Client: What stands out at this site on the target, the C-terminal domain-containing protein of the translation elongation factor EFTu/EF1A type from Gammaproteobacteria? My binder is a 91-residue minibinder.

Target sequence: MPVEDKWYSIKVEAIVSLLPASESGRVNGITSGYRPNHNFGGPENVEMRMGQITVQNNEWITPGESKPVKIHFIMPDGYVVDLFPGLIWRIQEGGNLVGSGKITKLISSDVPVN

Starting design: MLNDKLFRVKVGDEEFIMNLKEIMQFAFNLLSSAFPKGDKIYKMFKKFLKFLSKRVEQGKFTPAMLEYLEDLMNSINPSLQITIELLEDDQ

In silico complex, binder last:
């Protein structure tokens, strides 16, 4: 539970990779506006983070593809993940693994406007 | 205050006009539809929705919380493509 009303805006560049549909069951691609469950704690972790993915040029990533994206995370105080280039994480829809991300650049870490 | 405002809520191709209390009820209904109550991911989402709901009740709901709420609802069911837009006040 957030103890204080402090929220952090964190923006990164990353490569997002979608699993083939045969592995994930997700047959449709994703594009800008997609907000999956971001899992930084491995397969047993259920504490997800929220972040909106913007695909370069608003292109689509189809199952099996990898493309550069920007991601805007908003994380409450006490739930901030230390994000750094090279970090790989799981992209899920609920408990279902649909892909992965790899951070390529930390763009900014801001205190959000309340 | 955001408590006194109305919002355009788009869910896929449908639009609704809601205040914050109605948006929170919609979010709880969305969560109940997406996950069984015993699911650990359900509990994680519910924790944050309850926190946000309390801030609405207290009149302390902020634009950052609205952004986070939109992100939460879209993460509960990513196929719906939900947006929340503040409607302009009559000044």
């Amino acid at each position: 539970m957030p103890v204080e009303d402090k929220w952090y805006s964190i923006k990164v560049e990353a490569i997002v990779s979608l699993l083939p549909a045969s592995e994930s069951g997700r047959v449709n691609g994703i594009t800008s506006g997609y907000r999956p469950n971001h899992n930084f704690g491995g397969p047993e972790n259920v504490e997800m983070r929220m972040g909106q993915i913007t695909v370069q040029n608003n292109e689509w990533i189809t199952p099996g593809e990898s493309k550069p994206v920007k991601i805007h995370f908003i994380m409450p105080d006490g739930y901030v993940v230390d994000l750094f280039p090279g970090l790989i994480w799981r992209i899920q829809e609920g408990g279902n693994l649909v892909g992965s991300g790899k951070i390529t650049k930390l763009i900014s870490s801001d205190v959000p406007v309340n | 205050m955001l408590n006194d405002k109305l919002f355009r809520v788009k869910v896929g191709d449908e639009e609704f006009i809601m205040n914050l209390k109605e948006i929170m009820q919609f979010a709880f209904n969305l969560l109940s539809s997406a996950f069984p109550k015993g699911d650990k991911i359900y509990k994680m989402f519910k924790k944050f929705l309850k926190f946000l709901s309390k801030r609405v009740e207290q009149g302390k709901f902020t634009p950052a919380m609205l952004e986070y709420l939109e992100d939460l609802m879209n993460s509960i069911n990513p196929s719906l493509q939900i947006t929340i837009e503040l409607l302009e006040d009559d000044q």

Consultant: An arginine in a target loop, Arg35, which meets the binder's Glu70, Asp71 and Asn74. The binder's second and third helices also cover a greasy stretch around the target's Trp7 and Met50. All structures and binding effects here are computed, and none is measured. Each round makes substitutions in the reference, the best binder so far.

Client: How is binding affected by asparagine 74 to valine?

Consultant: Negatively, and by a lot, in the prediction. Asn74, on the third helix, lies against the target's Arg35; with valine, the binder has no reliable placement. A small polar amide may suit that charged neighbour better.

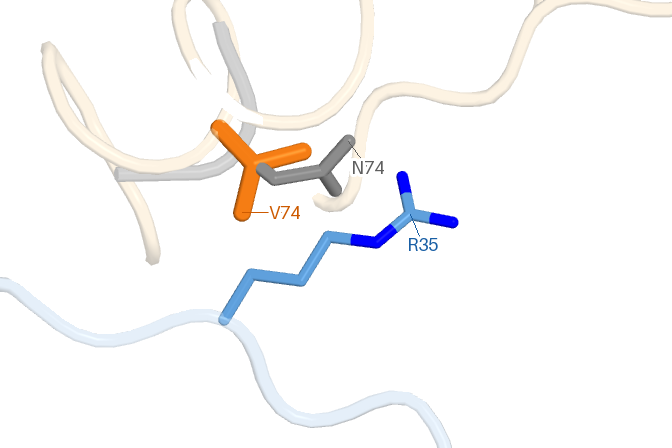
Asparagine 74 to valine beside Arg35, with the old side chain gray, the new one orange and target residues blue. In every panel, a dashed line is a polar contact in that particular model; the text goes by what most predictions agree on, which may be fewer bonds.

Client: Real talk, are phenylalanine 35 to glutamine and phenylalanine 45 to glutamate bad news?

Consultant: Yes, predicted binding suffers badly. The binder's loop residue Phe35 touches the target's Gly94, and Phe45, on the second helix, touches Met50. Without them the docking is uncertain, plausibly because polar groups replace hydrophobic cover.

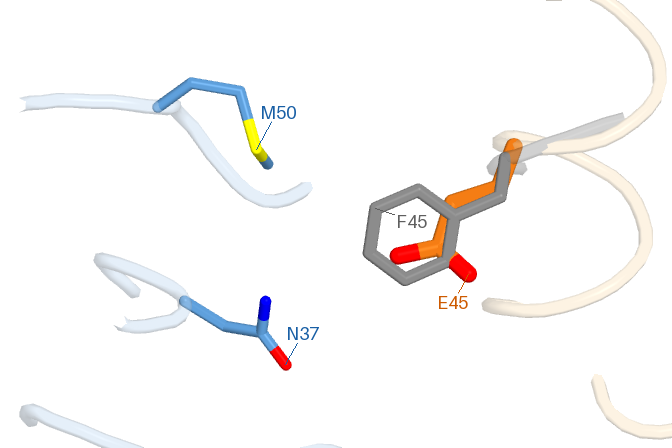
Phenylalanine 45 to glutamate, laid onto the earlier pose near the target's Asn37 and Met50.

Client: Statement: glycine 12 to asparagine with isoleucine 41 to tyrosine would impair recognition. True?

Consultant: Not true; predicted recognition improves, and this becomes the reference. Tyr41, on the second helix, keeps isoleucine's contacts with the target's Val46, Met48 and Gly94 and adds Gly95. A flat ring can lie well against glycine backbone. Loop position 12 stays off the target before and after, though neither substitution is tested alone.

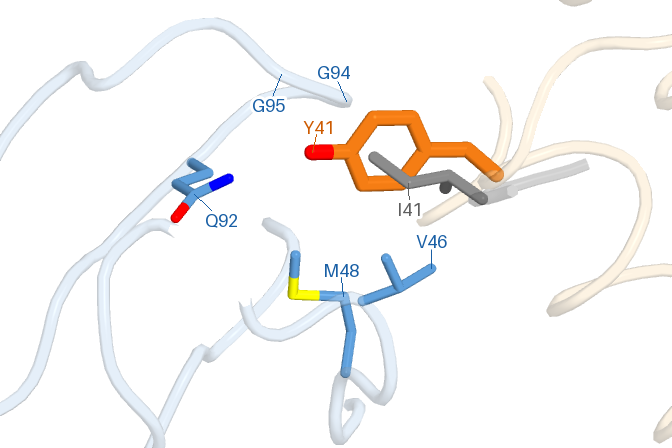
Isoleucine 41 to tyrosine among the target's Val46, Met48, Gly94 and Gly95.

Client: Up, down or flat: binding after arginine 55 to leucine and asparagine 74 to tyrosine?

Consultant: Far down, as modelled, with no dependable pose. Leucine cannot form the salt bridge from the second helix's Arg55 to the target's Asp5, and tyrosine brings bulk beside its Arg35. Either could be responsible.

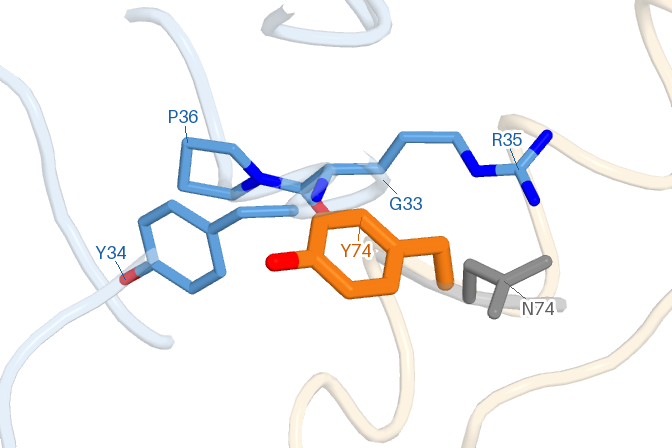
Asparagine 74 to tyrosine, laid onto the earlier pose by the target's Tyr34, Arg35 and Pro36.

Client: How is binding affected by methionine 44 to phenylalanine, phenylalanine 45 to proline and tyrosine 68 to asparagine?

Consultant: Very negatively, the prediction says, and the placement becomes unclear. In the reference, Met44 touches the target's Val46 and Met48, Phe45 its Met50, and Tyr68 its Trp7, Ile74 and Pro76. Two rings go, and proline may disrupt the second helix.

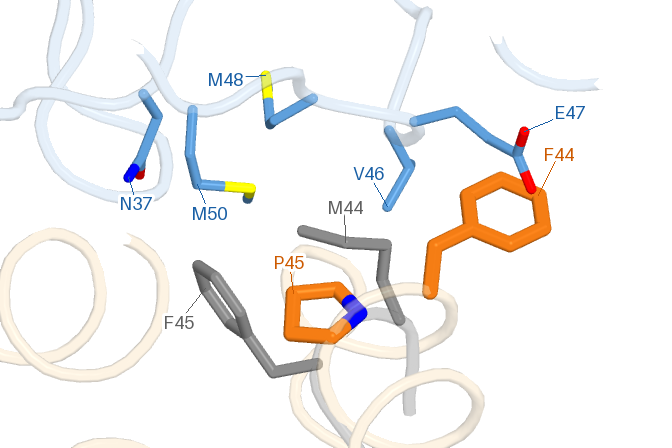
Methionine 44 to phenylalanine and phenylalanine 45 to proline, laid onto the earlier pose near the target's Val46, Met48 and Met50.

Client: Are phenylalanine 48 to threonine and leucine 72 to glutamate bad news?

Consultant: Yes, expected binding falls steeply, with no convincing complex. Phe48, on the second helix, meets the target's Tyr79, and Leu72, on the third, its Met50. Shrinking one and charging the other probably spoils a hydrophobic fit.

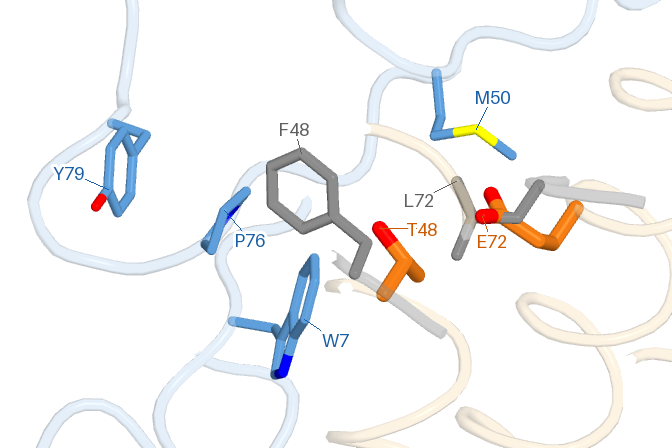
Phenylalanine 48 to threonine and leucine 72 to glutamate, with the target's Trp7, Met50 and Tyr79.

Client: Glutamate 67 to aspartate, tyrosine 68 to aspartate and leucine 72 to isoleucine would impair recognition. True?

Consultant: True, predicted recognition is severely impaired, and the pose is unresolved. These third-helix residues normally cover the target's Trp7, Met50, Ile74 and Pro76. Trading the ring for a short acid looks harshest, but the effects can't be separated.

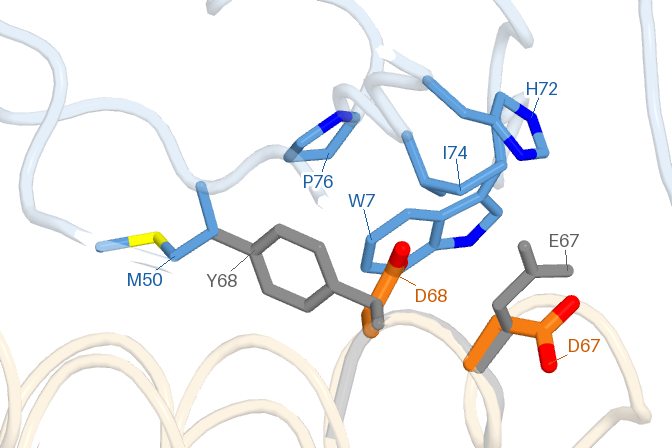
Tyrosine 68 to aspartate and glutamate 67 to aspartate, laid onto the earlier pose by the target's Trp7, Ile74 and Pro76.

Client: Up, down or flat after aspartate 71 to leucine?

Consultant: Predicted binding is sharply down. Leucine still touches the target's Arg35 and reaches Met50, Gly51, Gln52 and Ile74, but aspartate's salt bridge to Arg35 is gone. Charge pairing apparently matters more here than wider contact.

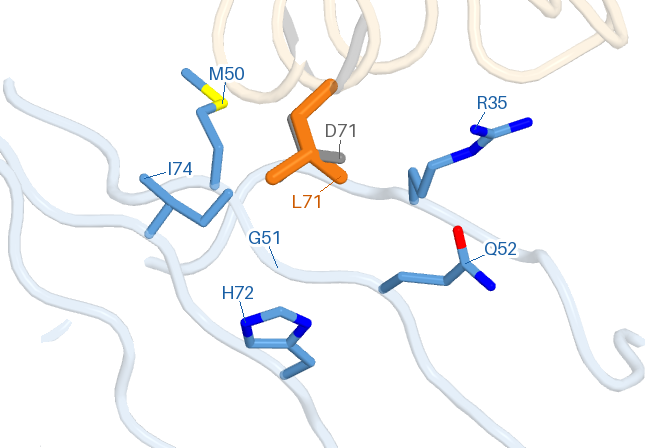
Aspartate 71 to leucine amid the target's Arg35, Met50, Gln52 and Ile74.

Client: What does methionine 44 to leucine do to binding?

Consultant: It lowers it greatly in the model. Leucine keeps the target's Met48 but loses Val46, and the binder's Leu52 comes away from the target's Trp7. Methionine's longer, flexible chain may fit where a branched one cannot.

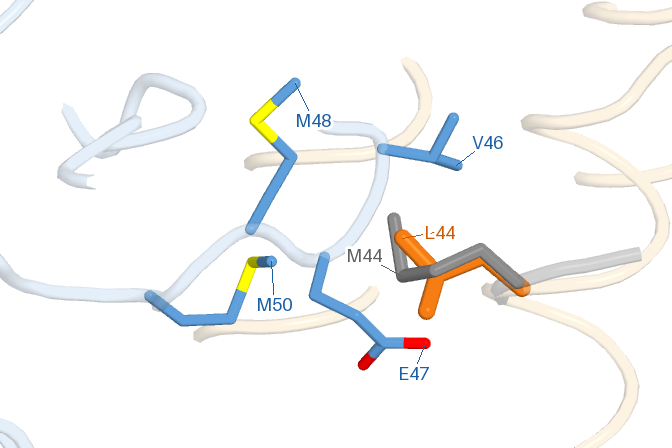
Methionine 44 to leucine near the target's Val46 and Met48.

Client: Real talk, is arginine 55 to glutamine bad news?

Consultant: Yes, predicted binding suffers, though less drastically. Neutral glutamine gives up the salt bridge to the target's Asp5 and makes no lasting contact. The binder's Met44 gains the target's Glu47, seemingly too little to compensate.

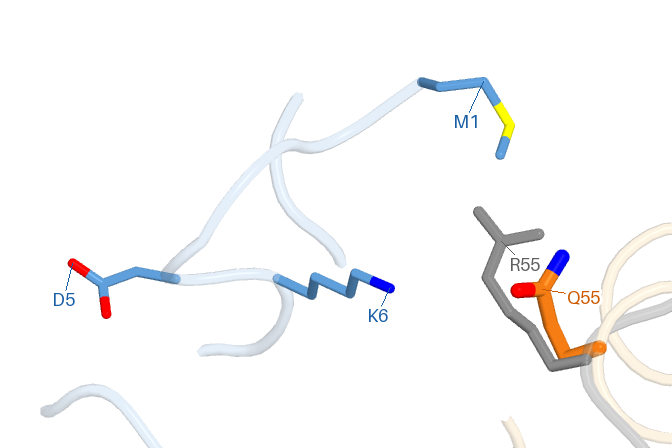
Arginine 55 to glutamine near the target's Asp5.

Client: Statement: tyrosine 41 to asparagine, proline 63 to valine and methionine 65 to proline would impair recognition. True?

Consultant: True, heavily so in the prediction. Asn41 retains only the target's Gly94. On the third helix, Val63 lets go of the target's Asn114, and Pro65 keeps Trp7 but loses Asp5. Hydrogen bonds also vanish from the binder's Ala64 to Asn114 and its Ser75 to Pro36 and Asn37, suggesting that helix shifts.

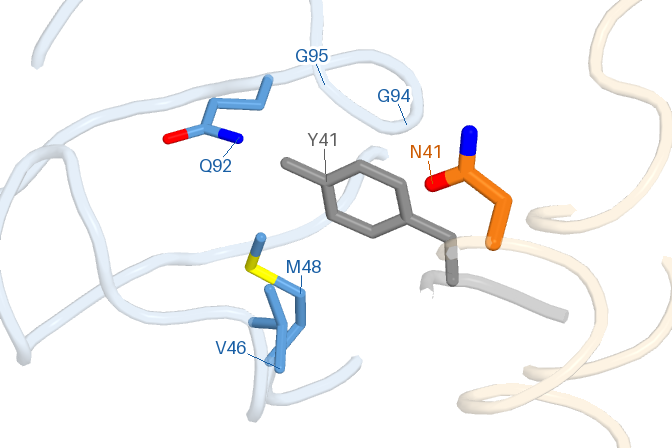
Tyrosine 41 to asparagine, with the target's Val46, Met48, Gly94 and Gly95.

Client: Up, down or flat after phenylalanine 51 to tryptophan and asparagine 74 to aspartate?

Consultant: Well down, by prediction, without a trustworthy pose. Phe51, on the second helix, rests against the target's Trp7, where a bigger ring may crowd. Aspartate might seem suited to the target's Arg35, but this pairing can't reveal its own effect.

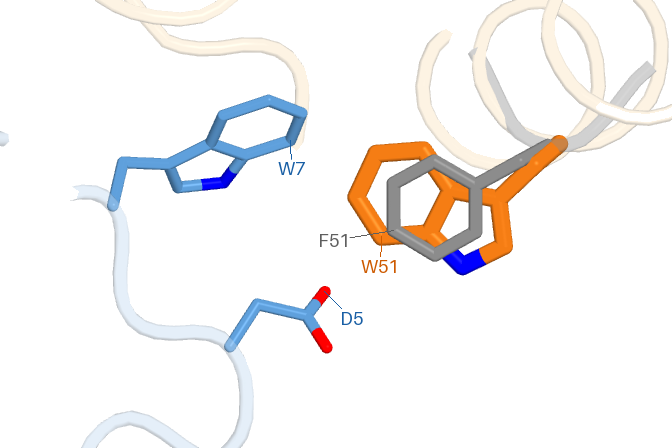
Phenylalanine 51 to tryptophan, laid onto the earlier pose beside the target's Asp5 and Trp7.

Client: How is binding affected by asparagine 74 to phenylalanine?

Consultant: Very negatively, as computed. Asparagine's contact with the target's Arg35 gives way to an uncertain placement. Rings can stack on arginine, but this spot seems to favor the amide.

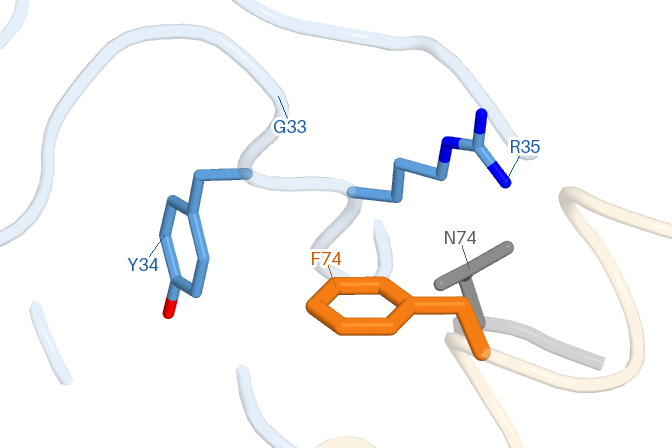
Asparagine 74 to phenylalanine by the target's Tyr34 and Arg35.

Client: Are glutamate 70 to methionine, asparagine 74 to glutamate and isoleucine 82 to leucine bad news?

Consultant: Yes, modelled binding drops steeply, and no clear pose emerges. All normally engage the target's Arg35: Glu70 by salt bridge, Asn74 by contact, and Ile82, on a strand, by backbone hydrogen bond. Moving the acid along the helix doesn't rescue this combination.

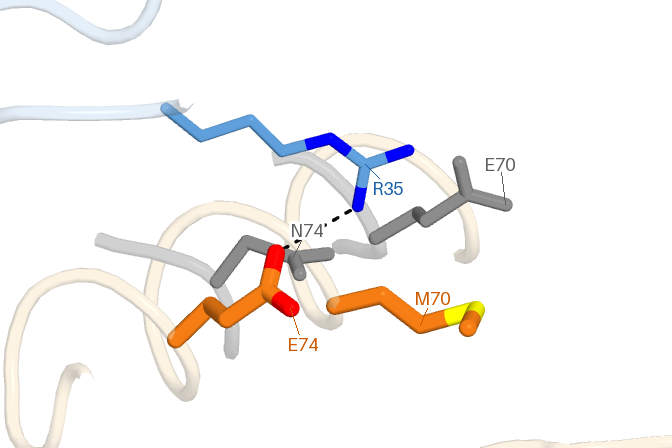
Glutamate 70 to methionine and asparagine 74 to glutamate around the target's Arg35.

Client: Glutamate 70 to tyrosine, leucine 72 to methionine and proline 78 to glutamine would impair recognition. True?

Consultant: True, with a large predicted loss. Tyr70 touches the target's Arg35 without the salt bridge, and Met72 stays on Met50. In the following loop, Gln78 keeps the target's Glu93 and hydrogen-bonds to Arg35's backbone. The binder's Ser75 trades its backbone-mediated bonds with Arg35, Pro36 and Asn37 for a different bond to Asn37. Lost charge or that rearrangement could be responsible.

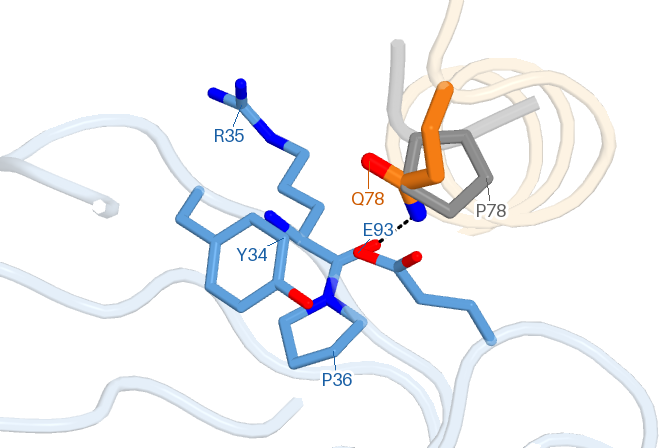
Proline 78 to glutamine near the target's Arg35 and Glu93.

Client: Up, down or flat after arginine 55 to alanine and alanine 64 to tyrosine?

Consultant: Far down in the prediction. Ala55 no longer reaches the target's Asp5. Tyr64 keeps the target's Trp7 but loses Val113 and Asn114, backbone hydrogen bond included, perhaps because its bulk displaces the target's tail.

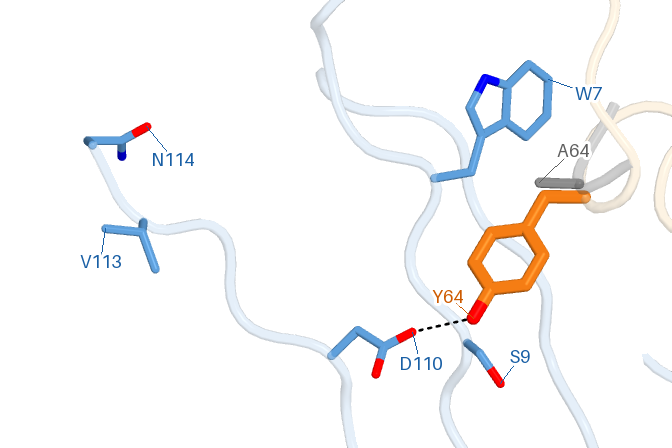
Alanine 64 to tyrosine, with the target's Trp7, Val113 and Asn114.

Client: How is binding affected by tyrosine 68 to leucine?

Consultant: Negatively: the predicted drop is large and the docking unsettled. Tyrosine spans the target's Trp7, Ile74 and Pro76. Since even hydrophobic leucine can't replace it, the ring's breadth or its hydroxyl probably matters.

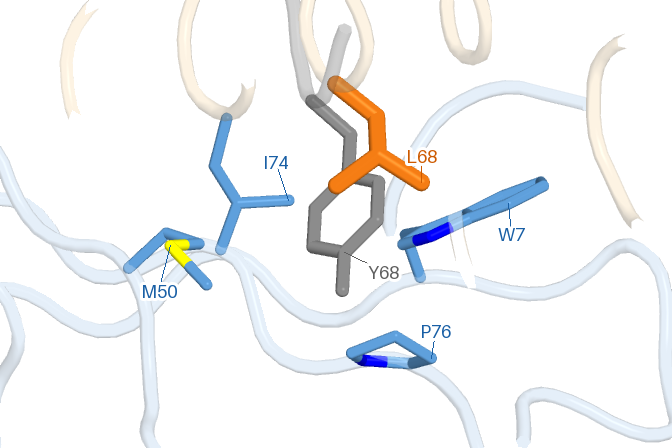
Tyrosine 68 to leucine among the target's Trp7, Met50, Ile74 and Pro76.

Client: Real talk, is phenylalanine 51 to leucine bad news?

Consultant: No, good news: predicted binding rises, and this is the new reference. Leucine still meets the target's Trp7, while the binder's Phe48 gains Glu47 and Pro76. The binder's Ala64 loses the target's Trp7 and Asn114, and Met65 loses Asp5. A smaller side chain may let the second helix settle better.

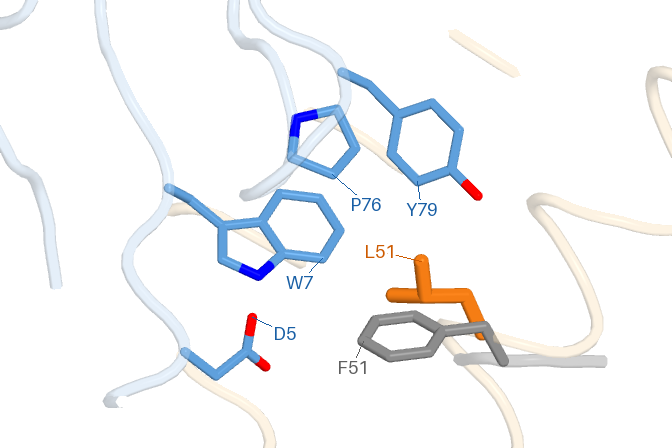
Phenylalanine 51 to leucine, with the target's Trp7, Pro76 and Tyr79.

Client: Statement: arginine 55 to lysine, lysine 60 to arginine and proline 78 to threonine would impair recognition. True?

Consultant: Not true; predicted recognition improves, so these carry forward. Lys55 preserves the salt bridge to the target's Asp5. Loop position 60, previously unengaged, now pairs with the target's Glu4 and Asp5. Where proline only touched the target's Glu93, Thr78 hydrogen-bonds to it and also meets Tyr34. The binder's Met44 gains Met50, and its Met65 regains Asp5. No single substitution can claim the gain.

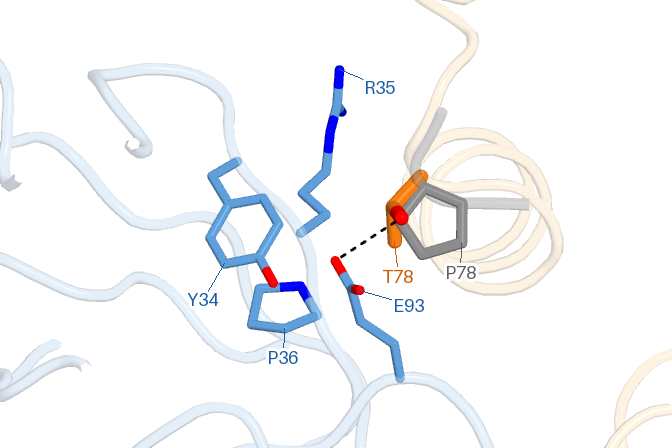
Proline 78 to threonine beside the target's Tyr34 and Glu93.

Client: Which design is best overall?

Consultant: That last one, carrying Asn12, Tyr41, Leu51, Lys55, Arg60 and Thr78. It is predicted to bind far better than the start, with a confidently modelled interface.

Final design: MLNDKLFRVKVNDEEFIMNLKEIMQFAFNLLSSAFPKGDKYYKMFKKFLKLLSKKVEQGRFTPAMLEYLEDLMNSINTSLQITIELLEDDQ

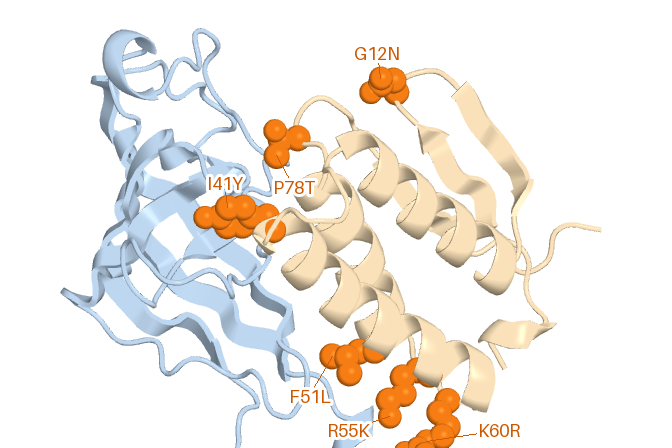
The final complex, target pale blue and binder pale orange, with side chains that differ from the start as orange spheres.

Client: So what does this target want from a binder?

Consultant: The predictions favor a hydrophobic centre with matched charges on either side. Centrally, that means the binder's Tyr68 across the target's Trp7, Ile74 and Pro76, flexible Met44 against Val46 and Met48, and leucine rather than phenylalanine at 51. Binder Tyr41, Phe45, Phe48 and Leu72 complete the cover, though their evidence comes from combined substitutions.

Around the target's Arg35, they favor Asp71, Asn74 and probably Glu70. The target's Glu4 and Asp5 suit positive residues at binder positions 55 and 60, and its Glu93 may welcome a hydrogen-bond donor at 78.

They disfavor neutralizing those salt bridges, replacing Asn74 or Tyr68, and putting leucine at 44. Polar residues in the hydrophobic centre and new prolines in the helices also look risky, although each appears only alongside other substitutions.